# Mutations in a minibinder against a predicted regulator of pyridoxine metabolism

Target sequence: MEIIPKLDDRLNEPLYLQLYAYFKREIELAGLPEQTRLPSIRYLADQLALSKTTVQMAYQQLLAEGYLESRPRSGYFVAKWITRS

Starting binder sequence: MPRRLTEEEFEKHLEEAVEEMKKEIKEEKKKAGASGSKEAQKELRKLFKDAQAFLNNFFKAFRKRFRRRKKRFYRRLRRRYRRRLRRALQ

The predicted pose of the binder on its target:
């Protein structure tokens, strides 16, 4: 799984929203298939040189909008899509 | 199409997020106090600003799912969490 967002802290938009938008797009375009496990918050923050809170905020926003599921002690997973008919 | 959160799930995720934000604000406050540097103070203000933006966006996302009858309740809940974050800064 390759996670390579293009983040720019010179923008007025907070980094957490940029990261959120990246994941939303990847999930919607199936670059991250349903039930895919996302990295831990600590690991991703380290890899992207972001604060853990920035990654936490992005993941929590994705949870609120239904893009992720939280599984206790197992982490965060791309949610199963419900087809609109 | 993304799954809808229940009110219970929303409140659980909100509490988890706010507790993590409080923890980091307190840690950054200690760094800023210990160093006295302008850079540390700037990072603390940025963190707090982002935490406030997160609360607004988090409640906005949920508001789309539960519209009318609980609008006042969720406005009061957001105010309570904003106060908790501000206290962590103080």
């Amino acid at each position: 799984m390759e996670i390579i967002p293009k983040l720019d802290d010179r923008l007025n938009e907070p980094l957490y929203l940029q990261l959120y938008a990246y994941f939303k797009r990847e999930i919607e375009l199936a670059g991250l298939p349903e039930q895919t496990r996302l990295p831990s918050i600590r690991y991703l923050a380290d890899q992207l040189a972001l604060s853990k809170t920035t990654v936490q905020m992005a993941y929590q926003q994705l949870l609120a909008e239904g893009y992720l599921e939280s599984r206790p002690r197992s982490g965060y997973f791309v949610a199963k899509w419900i087809t609109r008919s | 199409m993304p799954r809808r959160l229940t009110e219970e799930e929303f409140e659980k995720h909100l509490e988890e997020a706010v507790e993590e934000m409080k923890k980091e604000i307190k840690e950054e406050k200690k760094k800023a106090g210990a160093s006295g540097s302008k850079e540390a103070q700037k990072e603390l203000r940025k963190l707090f600003k982002d935490a406030q933006a997160f609360l607004n966006n988090f409640f906005k996302a949920f508001r789309k799912r539960f519209r009318r009858r609980k609008k006042r309740f969720y406005r009061r809940l957001r105010r309570r969490y904003r106060r908790r974050l501000r206290r962590a800064l103080q």

The target is a predicted transcriptional regulator of pyridoxine metabolism from Bacillales, or possibly one domain of it. The site centres on a target helix carrying Thr53, Gln56, Met57, Gln60, Gln61, Leu63, Ala64 and Glu65. Gly66 follows in a loop, while Pro14 and Tyr16 form a neighbouring patch.

The 90-residue binder meets this surface with two helices and its N-terminal loop. Its first helix runs along the target from Leu63 to Thr53, and its second stretches from the target's Pro14 and Tyr16 to Glu65. All structures and effects described here are computed, not measured.

## Variant 1: asparagine in place of Glu28

With asparagine in place of Glu28, the binder outperforms the starting design in silico. Neither residue makes a lasting target contact from this position in the first helix. The binder's Met1 loses its contact with target Arg84, but that does not explain the gain. This variant becomes the running best.

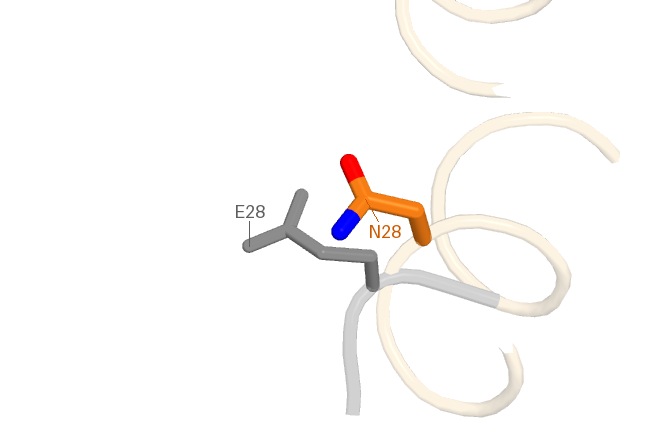
Asparagine (orange) in place of Glu28 (gray), with no target residue, blue in other close-ups, near enough to be drawn. The close-ups each come from a single predicted structure, whose polar contacts are dashed; the text follows the consensus of the predictions, so the two can differ.

## Variant 2: proline in place of Glu24, isoleucine in place of Phe54

Proline in place of Glu24 and isoleucine in place of Phe54 together bring a large predicted loss, and the binder can no longer be placed reliably. In the running best, Glu24 hydrogen-bonds to target Thr53, and Phe54 lies against target Tyr16, Met57 and Gln60. Proline may distort the first helix, and isoleucine may not fill the ring's space, but their effects cannot be separated. Neither is kept.

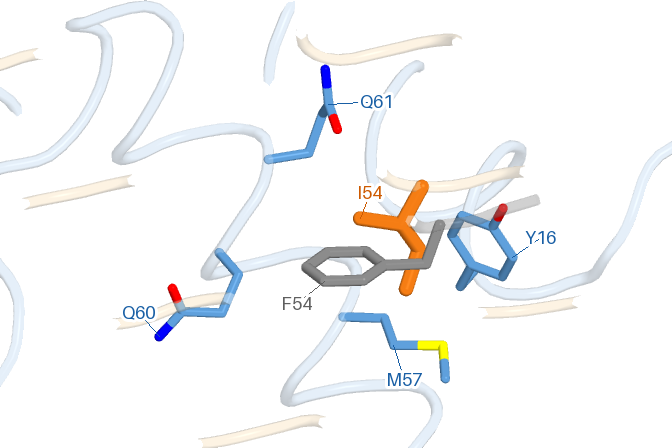
Isoleucine in place of Phe54, with target Tyr16, Met57, Gln60 and Gln61.

## Variant 3: serine in place of Asn57

Serine in place of Asn57, in the second helix, underperforms the running best in silico. Like asparagine, it hydrogen-bonds to target Tyr16 and, through its backbone, to Gln61. Elsewhere, binder Asp50 loses contact with target Pro14. The shorter side chain may need the helix to shift to make the same bonds. Asn57 stays.

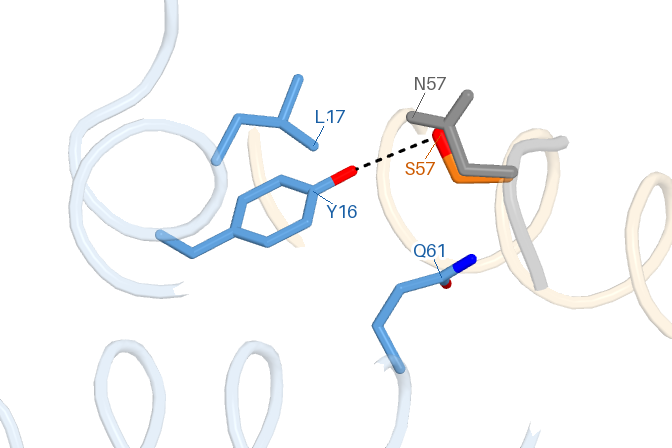
Serine in place of Asn57, beside target Tyr16, Leu17 and Gln61.

## Variant 4: methionine in place of Arg65

With methionine in place of Arg65, the modelled interface deteriorates. In the running best, this second-helix arginine hydrogen-bonds to the backbone of target Ala64. Methionine cannot donate such a bond and rests against Glu65 instead. The binder's loop gains contacts with target Tyr67 and Ala64, while binder Ala61 loses Ala64. The new packing apparently does not make up for what is lost, and arginine is retained.

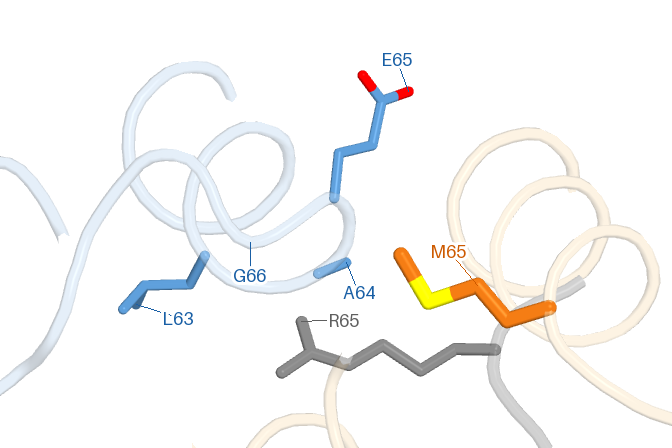
Methionine in place of Arg65, with target Leu63 through Gly66.

## Variant 5: phenylalanine in place of His13

Phenylalanine in place of His13 gives a large predicted loss. Histidine, in the first helix, sits against target Leu63; phenylalanine keeps that contact and also reaches Gln60. The contacts alone do not account for the result, although a larger, nonpolar ring may fit poorly beside the glutamine's amide. The mutation is dropped.

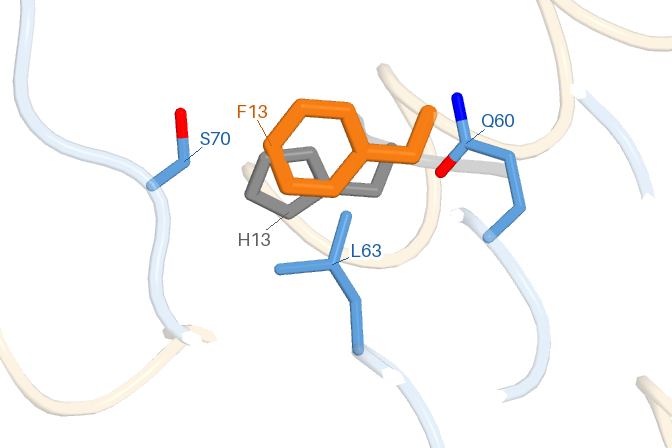
Phenylalanine in place of His13, near target Gln60, Leu63 and Ser70.

## Variant 6: valine in place of Ala17

Valine in place of Ala17 underperforms in silico. Alanine faces target Gln60 from the first helix. Valine touches both Gln56 and Gln60, and binder His13 now meets Gln60 too. The added contact does not help, perhaps because a β-branched side chain crowds this close approach and favors a helix less than alanine does. Ala17 remains.

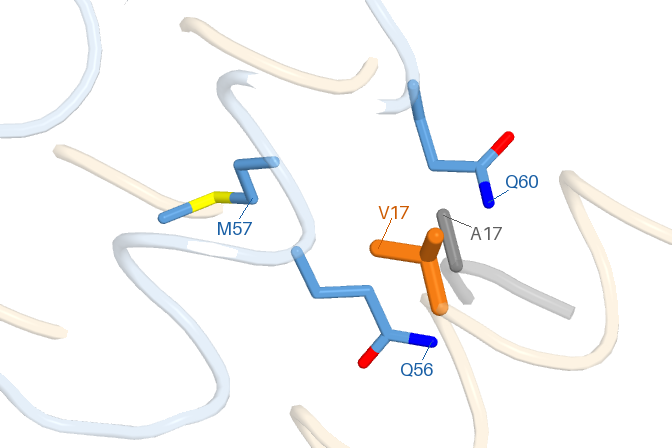
Valine in place of Ala17, with target Gln56, Met57 and Gln60.

## Variant 7: leucine in place of Met21, isoleucine in place of Ala53

With leucine in place of Met21 and isoleucine in place of Ala53, the modelled interface improves. Leucine preserves the first helix's contact with target Met57. In the second helix, alanine's backbone hydrogen bond to target Tyr16 gives way to isoleucine packing against that tyrosine. The binder's loop also gains contacts with target Ala64 and Tyr67, and a backbone hydrogen bond between its Arg3 and target Gly66.

Covering the aromatic ring with a larger nonpolar group plausibly helps, but neither mutation is tested alone. Both enter the running best.

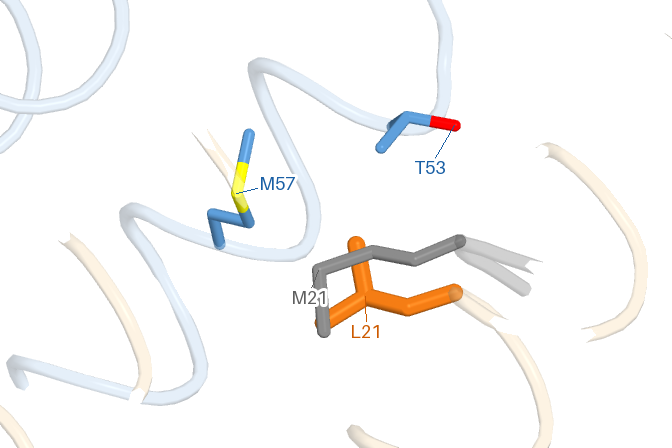
Leucine in place of Met21, beside target Thr53 and Met57.

## Variant 8: leucine in place of Phe10

Leucine in place of Phe10 yields a large predicted gain. From early in the first helix, phenylalanine contacts only target Ala64, whereas leucine fits against both Leu63 and Ala64. Binder Ala17 now reaches target Gln56, and Arg65 hydrogen-bonds to the backbone of target Leu63, while the binder's loop gives up contacts with Gly66 and Tyr67. The smaller side chain may let both helices settle more snugly. This variant is the new running best.

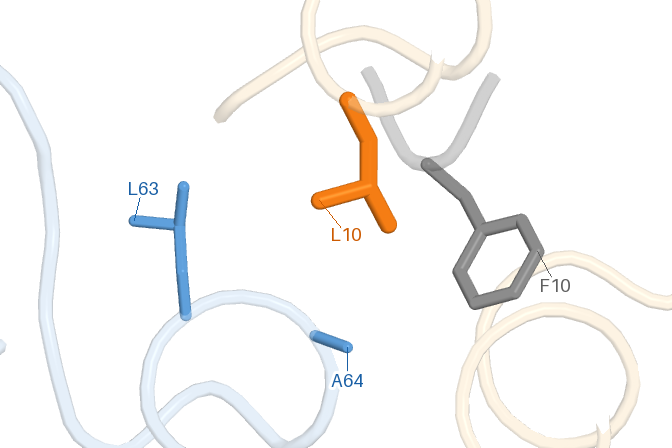
Leucine in place of Phe10, with target Leu63 and Ala64.

## Variant 9: isoleucine in place of Leu10

With isoleucine in place of Leu10, the modelled interface deteriorates sharply. Leucine's contacts with target Leu63 and Ala64 vanish with no stable replacement, and binder Leu5 also loses Leu63. The two side chains are isomers, so shape is the likely cause: leucine branches farther from the backbone, which may be what carries its methyl groups onto the patch. Leu10 is kept.

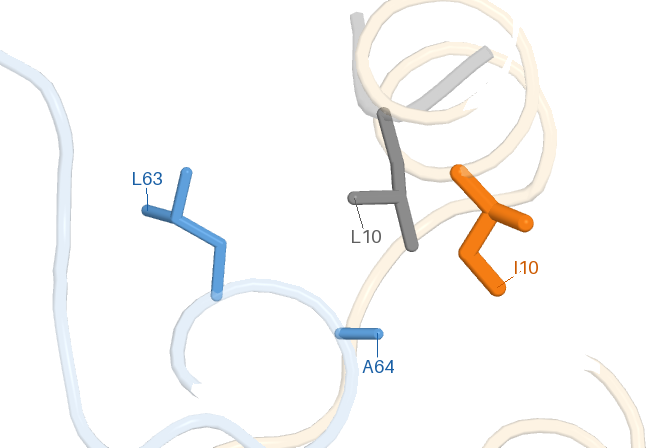
Isoleucine in place of Leu10, with target Leu63 and Ala64.

## Variant 10: asparagine in place of Glu20

Asparagine in place of Glu20 leaves the prediction essentially unchanged. Glutamate leans on target Gln56 from the first helix, and asparagine forms a hydrogen bond to it instead. Such a bond may bring little net benefit where water can supply one just as well. The running best keeps Glu20.

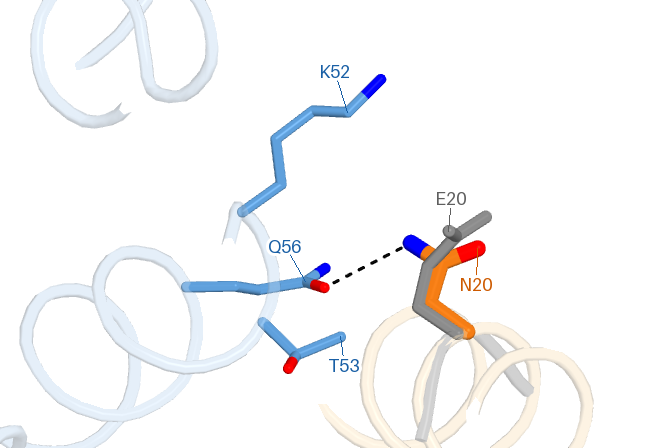
Asparagine in place of Glu20, near target Lys52, Thr53 and Gln56.

## Variant 11: methionine in place of Asp50

Methionine in place of Asp50 underperforms by a wide margin in silico. Aspartate, in the second helix, lies against target Pro14, while methionine contacts Tyr16 instead. Hydrogen bonds from binder Glu24 to target Thr53 and from the Phe54 backbone to target Tyr16 disappear, as does Ala17's contact with target Gln56. Losses on both helices suggest that the longer side chain disturbs the whole fit. Asp50 stays.

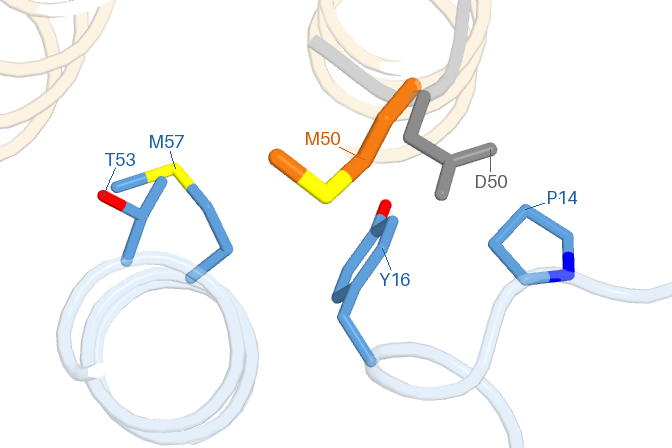
Methionine in place of Asp50, with target Pro14, Tyr16, Thr53 and Met57.

## Variant 12: serine in place of Glu16, leucine in place of Arg65

Serine in place of Glu16, combined with leucine in place of Arg65, produces a predicted loss. Position 16, in the first helix, only grazes target Gln56 with either residue. At position 65, the hydrogen bond to the backbone of target Leu63 is replaced by a faint contact with Ala64. That lost bond is a plausible cause, though serine could also weaken its helix. Neither mutation is carried forward.

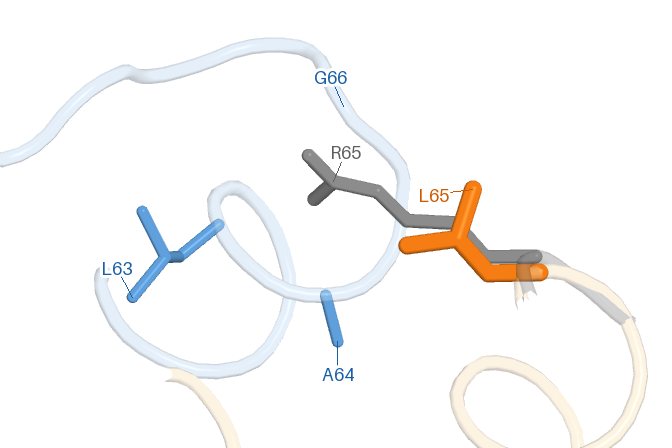
Leucine in place of Arg65, beside target Leu63, Ala64 and Gly66.

## Variant 13: valine in place of Leu10, phenylalanine in place of Leu21

With valine in place of Leu10 and phenylalanine in place of Leu21, the modelled interface deteriorates greatly. Valine does not hold target Leu63 or Ala64, echoing isoleucine. Phenylalanine merely brushes target Thr53, where Leu21 sits against both Thr53 and Met57. Binder Leu5, Ala17 and Glu24 lose packing, although Pro2 and His13 gain contacts. Too little reach at position 10, too much bulk at 21, or both may be responsible. Both leucines remain.

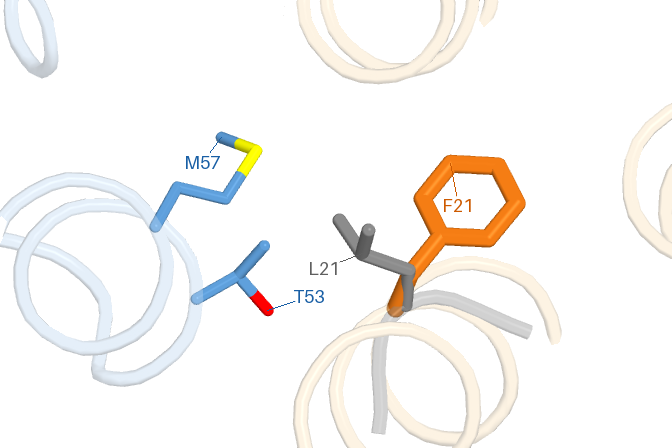
Phenylalanine in place of Leu21, with target Thr53 and Met57.

## Variant 14: tyrosine in place of Arg65

Tyrosine in place of Arg65 brings a large predicted loss. The hydrogen bond to the backbone of target Leu63 is gone, and the ring only skims Ala64, Glu65 and Gly66. Binder Leu10 loses target Leu63 and Ala17 loses target Gln56, despite new contacts from binder Pro2 and Ile53. Tyrosine can donate a hydrogen bond, but its rigid ring probably cannot aim it as arginine does. The running best is unchanged.

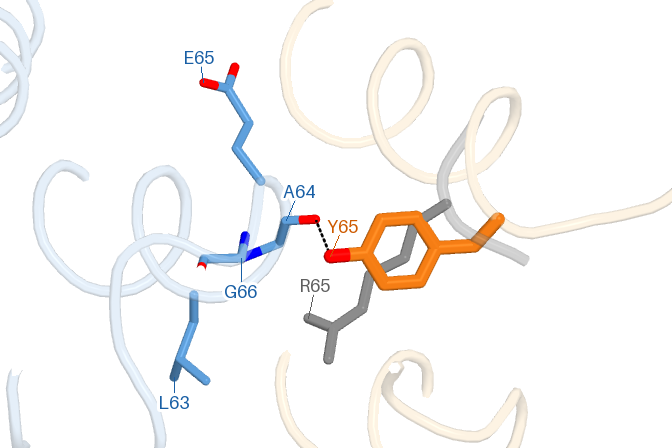
Tyrosine in place of Arg65, with target Leu63 through Gly66.

## Variant 15: proline in place of Asn57, glutamate in place of Arg65

The variant with proline in place of Asn57 and glutamate in place of Arg65 severely underperforms in silico, leaving no trustworthy arrangement of the complex. Proline cannot reproduce asparagine's side-chain bond to target Tyr16 and may kink the second helix. Glutamate reverses arginine's charge and has no donor for the backbone of target Leu63. Either could be enough, and both are discarded.

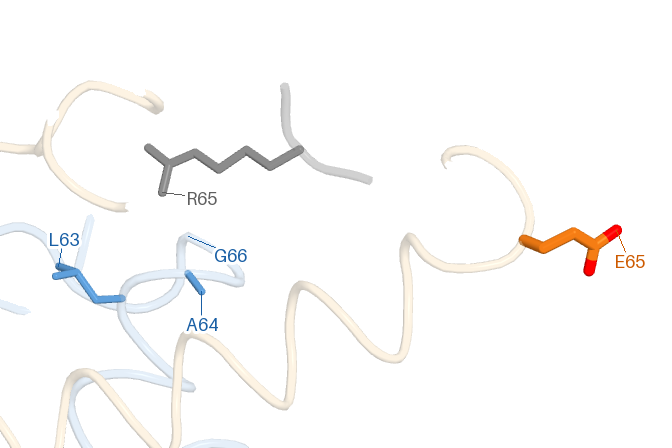
Glutamate in place of Arg65, with the variant laid onto the earlier design's pose beside target Leu63, Ala64 and Gly66.

## Variant 16: valine in place of Leu5

Valine in place of Leu5 results in a predicted loss. Leucine reaches from the N-terminal loop to target Leu63, whereas valine makes only glancing contacts from Leu63 to Gly66. Binder Arg3 gains target Gly66, but Leu21 loses target Thr53. Valine seems too short to anchor the loop on the nonpolar patch, and Leu5 is retained.

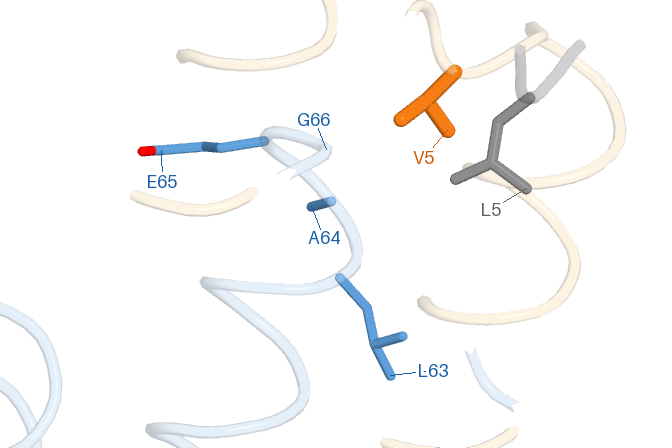
Valine in place of Leu5, with the old binder laid onto the new pose beside target Leu63 through Gly66.

## Variant 17: asparagine in place of Phe54

With asparagine in place of Phe54, the predicted loss is large and the binder's position becomes uncertain. Phenylalanine spans target Tyr16, Met57 and Gln60, and its backbone hydrogen-bonds to Tyr16. A small polar amide presumably cannot replace the broad nonpolar face that bridges the two parts of the site. Phe54 stays.

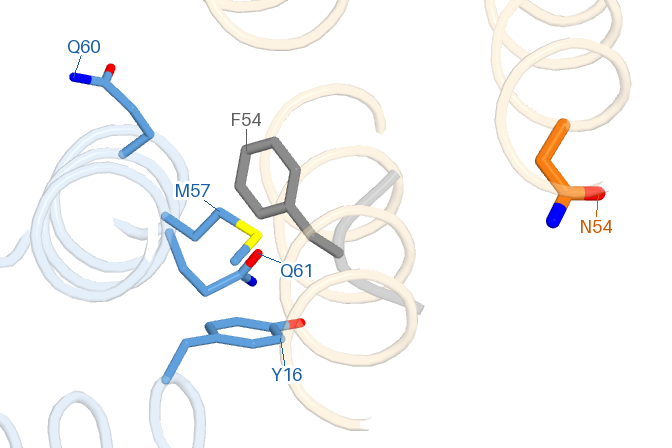
Asparagine in place of Phe54, with the variant laid onto the earlier design's pose beside target Tyr16, Met57, Gln60 and Gln61.

## Variant 18: serine in place of Ala51, lysine in place of Arg65

Serine in place of Ala51 together with lysine in place of Arg65 underperforms heavily in silico. Position 51, in the second helix, has only marginal contact with target Met57 before and after. Lysine keeps the positive charge but loses the bond to the backbone of target Leu63, scarcely reaching Ala64 and Gly66, while binder Ile53 gains target Pro14. Charge alone may be insufficient, though the serine could share the blame. Neither mutation is kept.

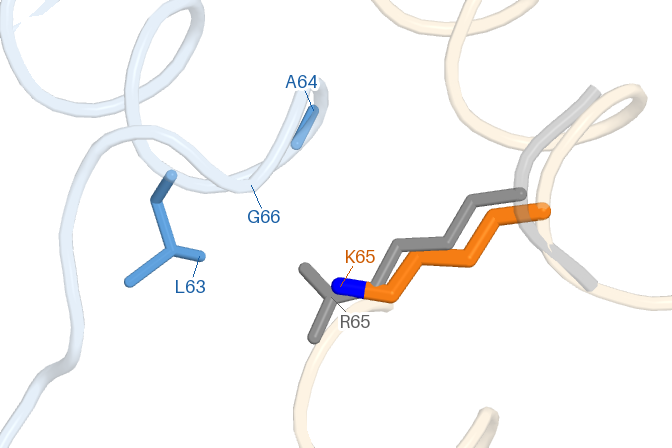
Lysine in place of Arg65, near target Leu63, Ala64 and Gly66.

## The design with Leu10, Leu21, Asn28 and Ile53

The overall best is variant 8, which far outperforms the starting design in silico and has a confidently predicted interface. It carries leucine in place of Phe10, leucine in place of Met21, asparagine in place of Glu28 and isoleucine in place of Ala53.

Final binder sequence: MPRRLTEEELEKHLEEAVEELKKEIKENKKKAGASGSKEAQKELRKLFKDAQIFLNNFFKAFRKRFRRRKKRFYRRLRRRYRRRLRRALQ

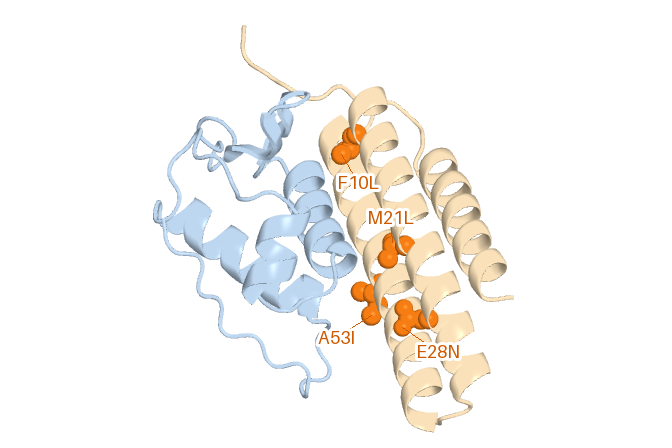
The whole final complex, with the target in pale blue, the binder in pale orange and the side chains that differ from the start as orange spheres.

## What this target wants from a binder

Around target Leu63 and Ala64, the predictions favor nonpolar side chains of a particular shape. Leucine at binder position 10 does much better than phenylalanine or isoleucine, and leucine at 5 does better than valine. They also favor arginine at 65, probably for its hydrogen bond to the backbone at the end of the target helix. Every variant replacing it underperforms, though only methionine and tyrosine are tested alone.

Around target Tyr16 and Met57, the predictions favor the aromatic binder residue Phe54, with Asn57 providing hydrogen bonds and Asp50 lying against target Pro14. The aliphatic Leu21 and Ile53 are favored as a pair. Binder Glu24, Phe58 and Ala61 also sit in the interface, but no variant isolates their contributions. Position 20 accepts glutamate or asparagine, and Asn28 is favored for reasons the contacts do not reveal.

The predictions argue against β-branched residues at binder positions 5, 10 and 17, a small polar residue at 54 and, less certainly, proline within either helix. Extra nonpolar bulk is no general remedy: phenylalanine at 13, valine at 17 and methionine at 50 each reach a new target residue, yet each worsens the modelled interface.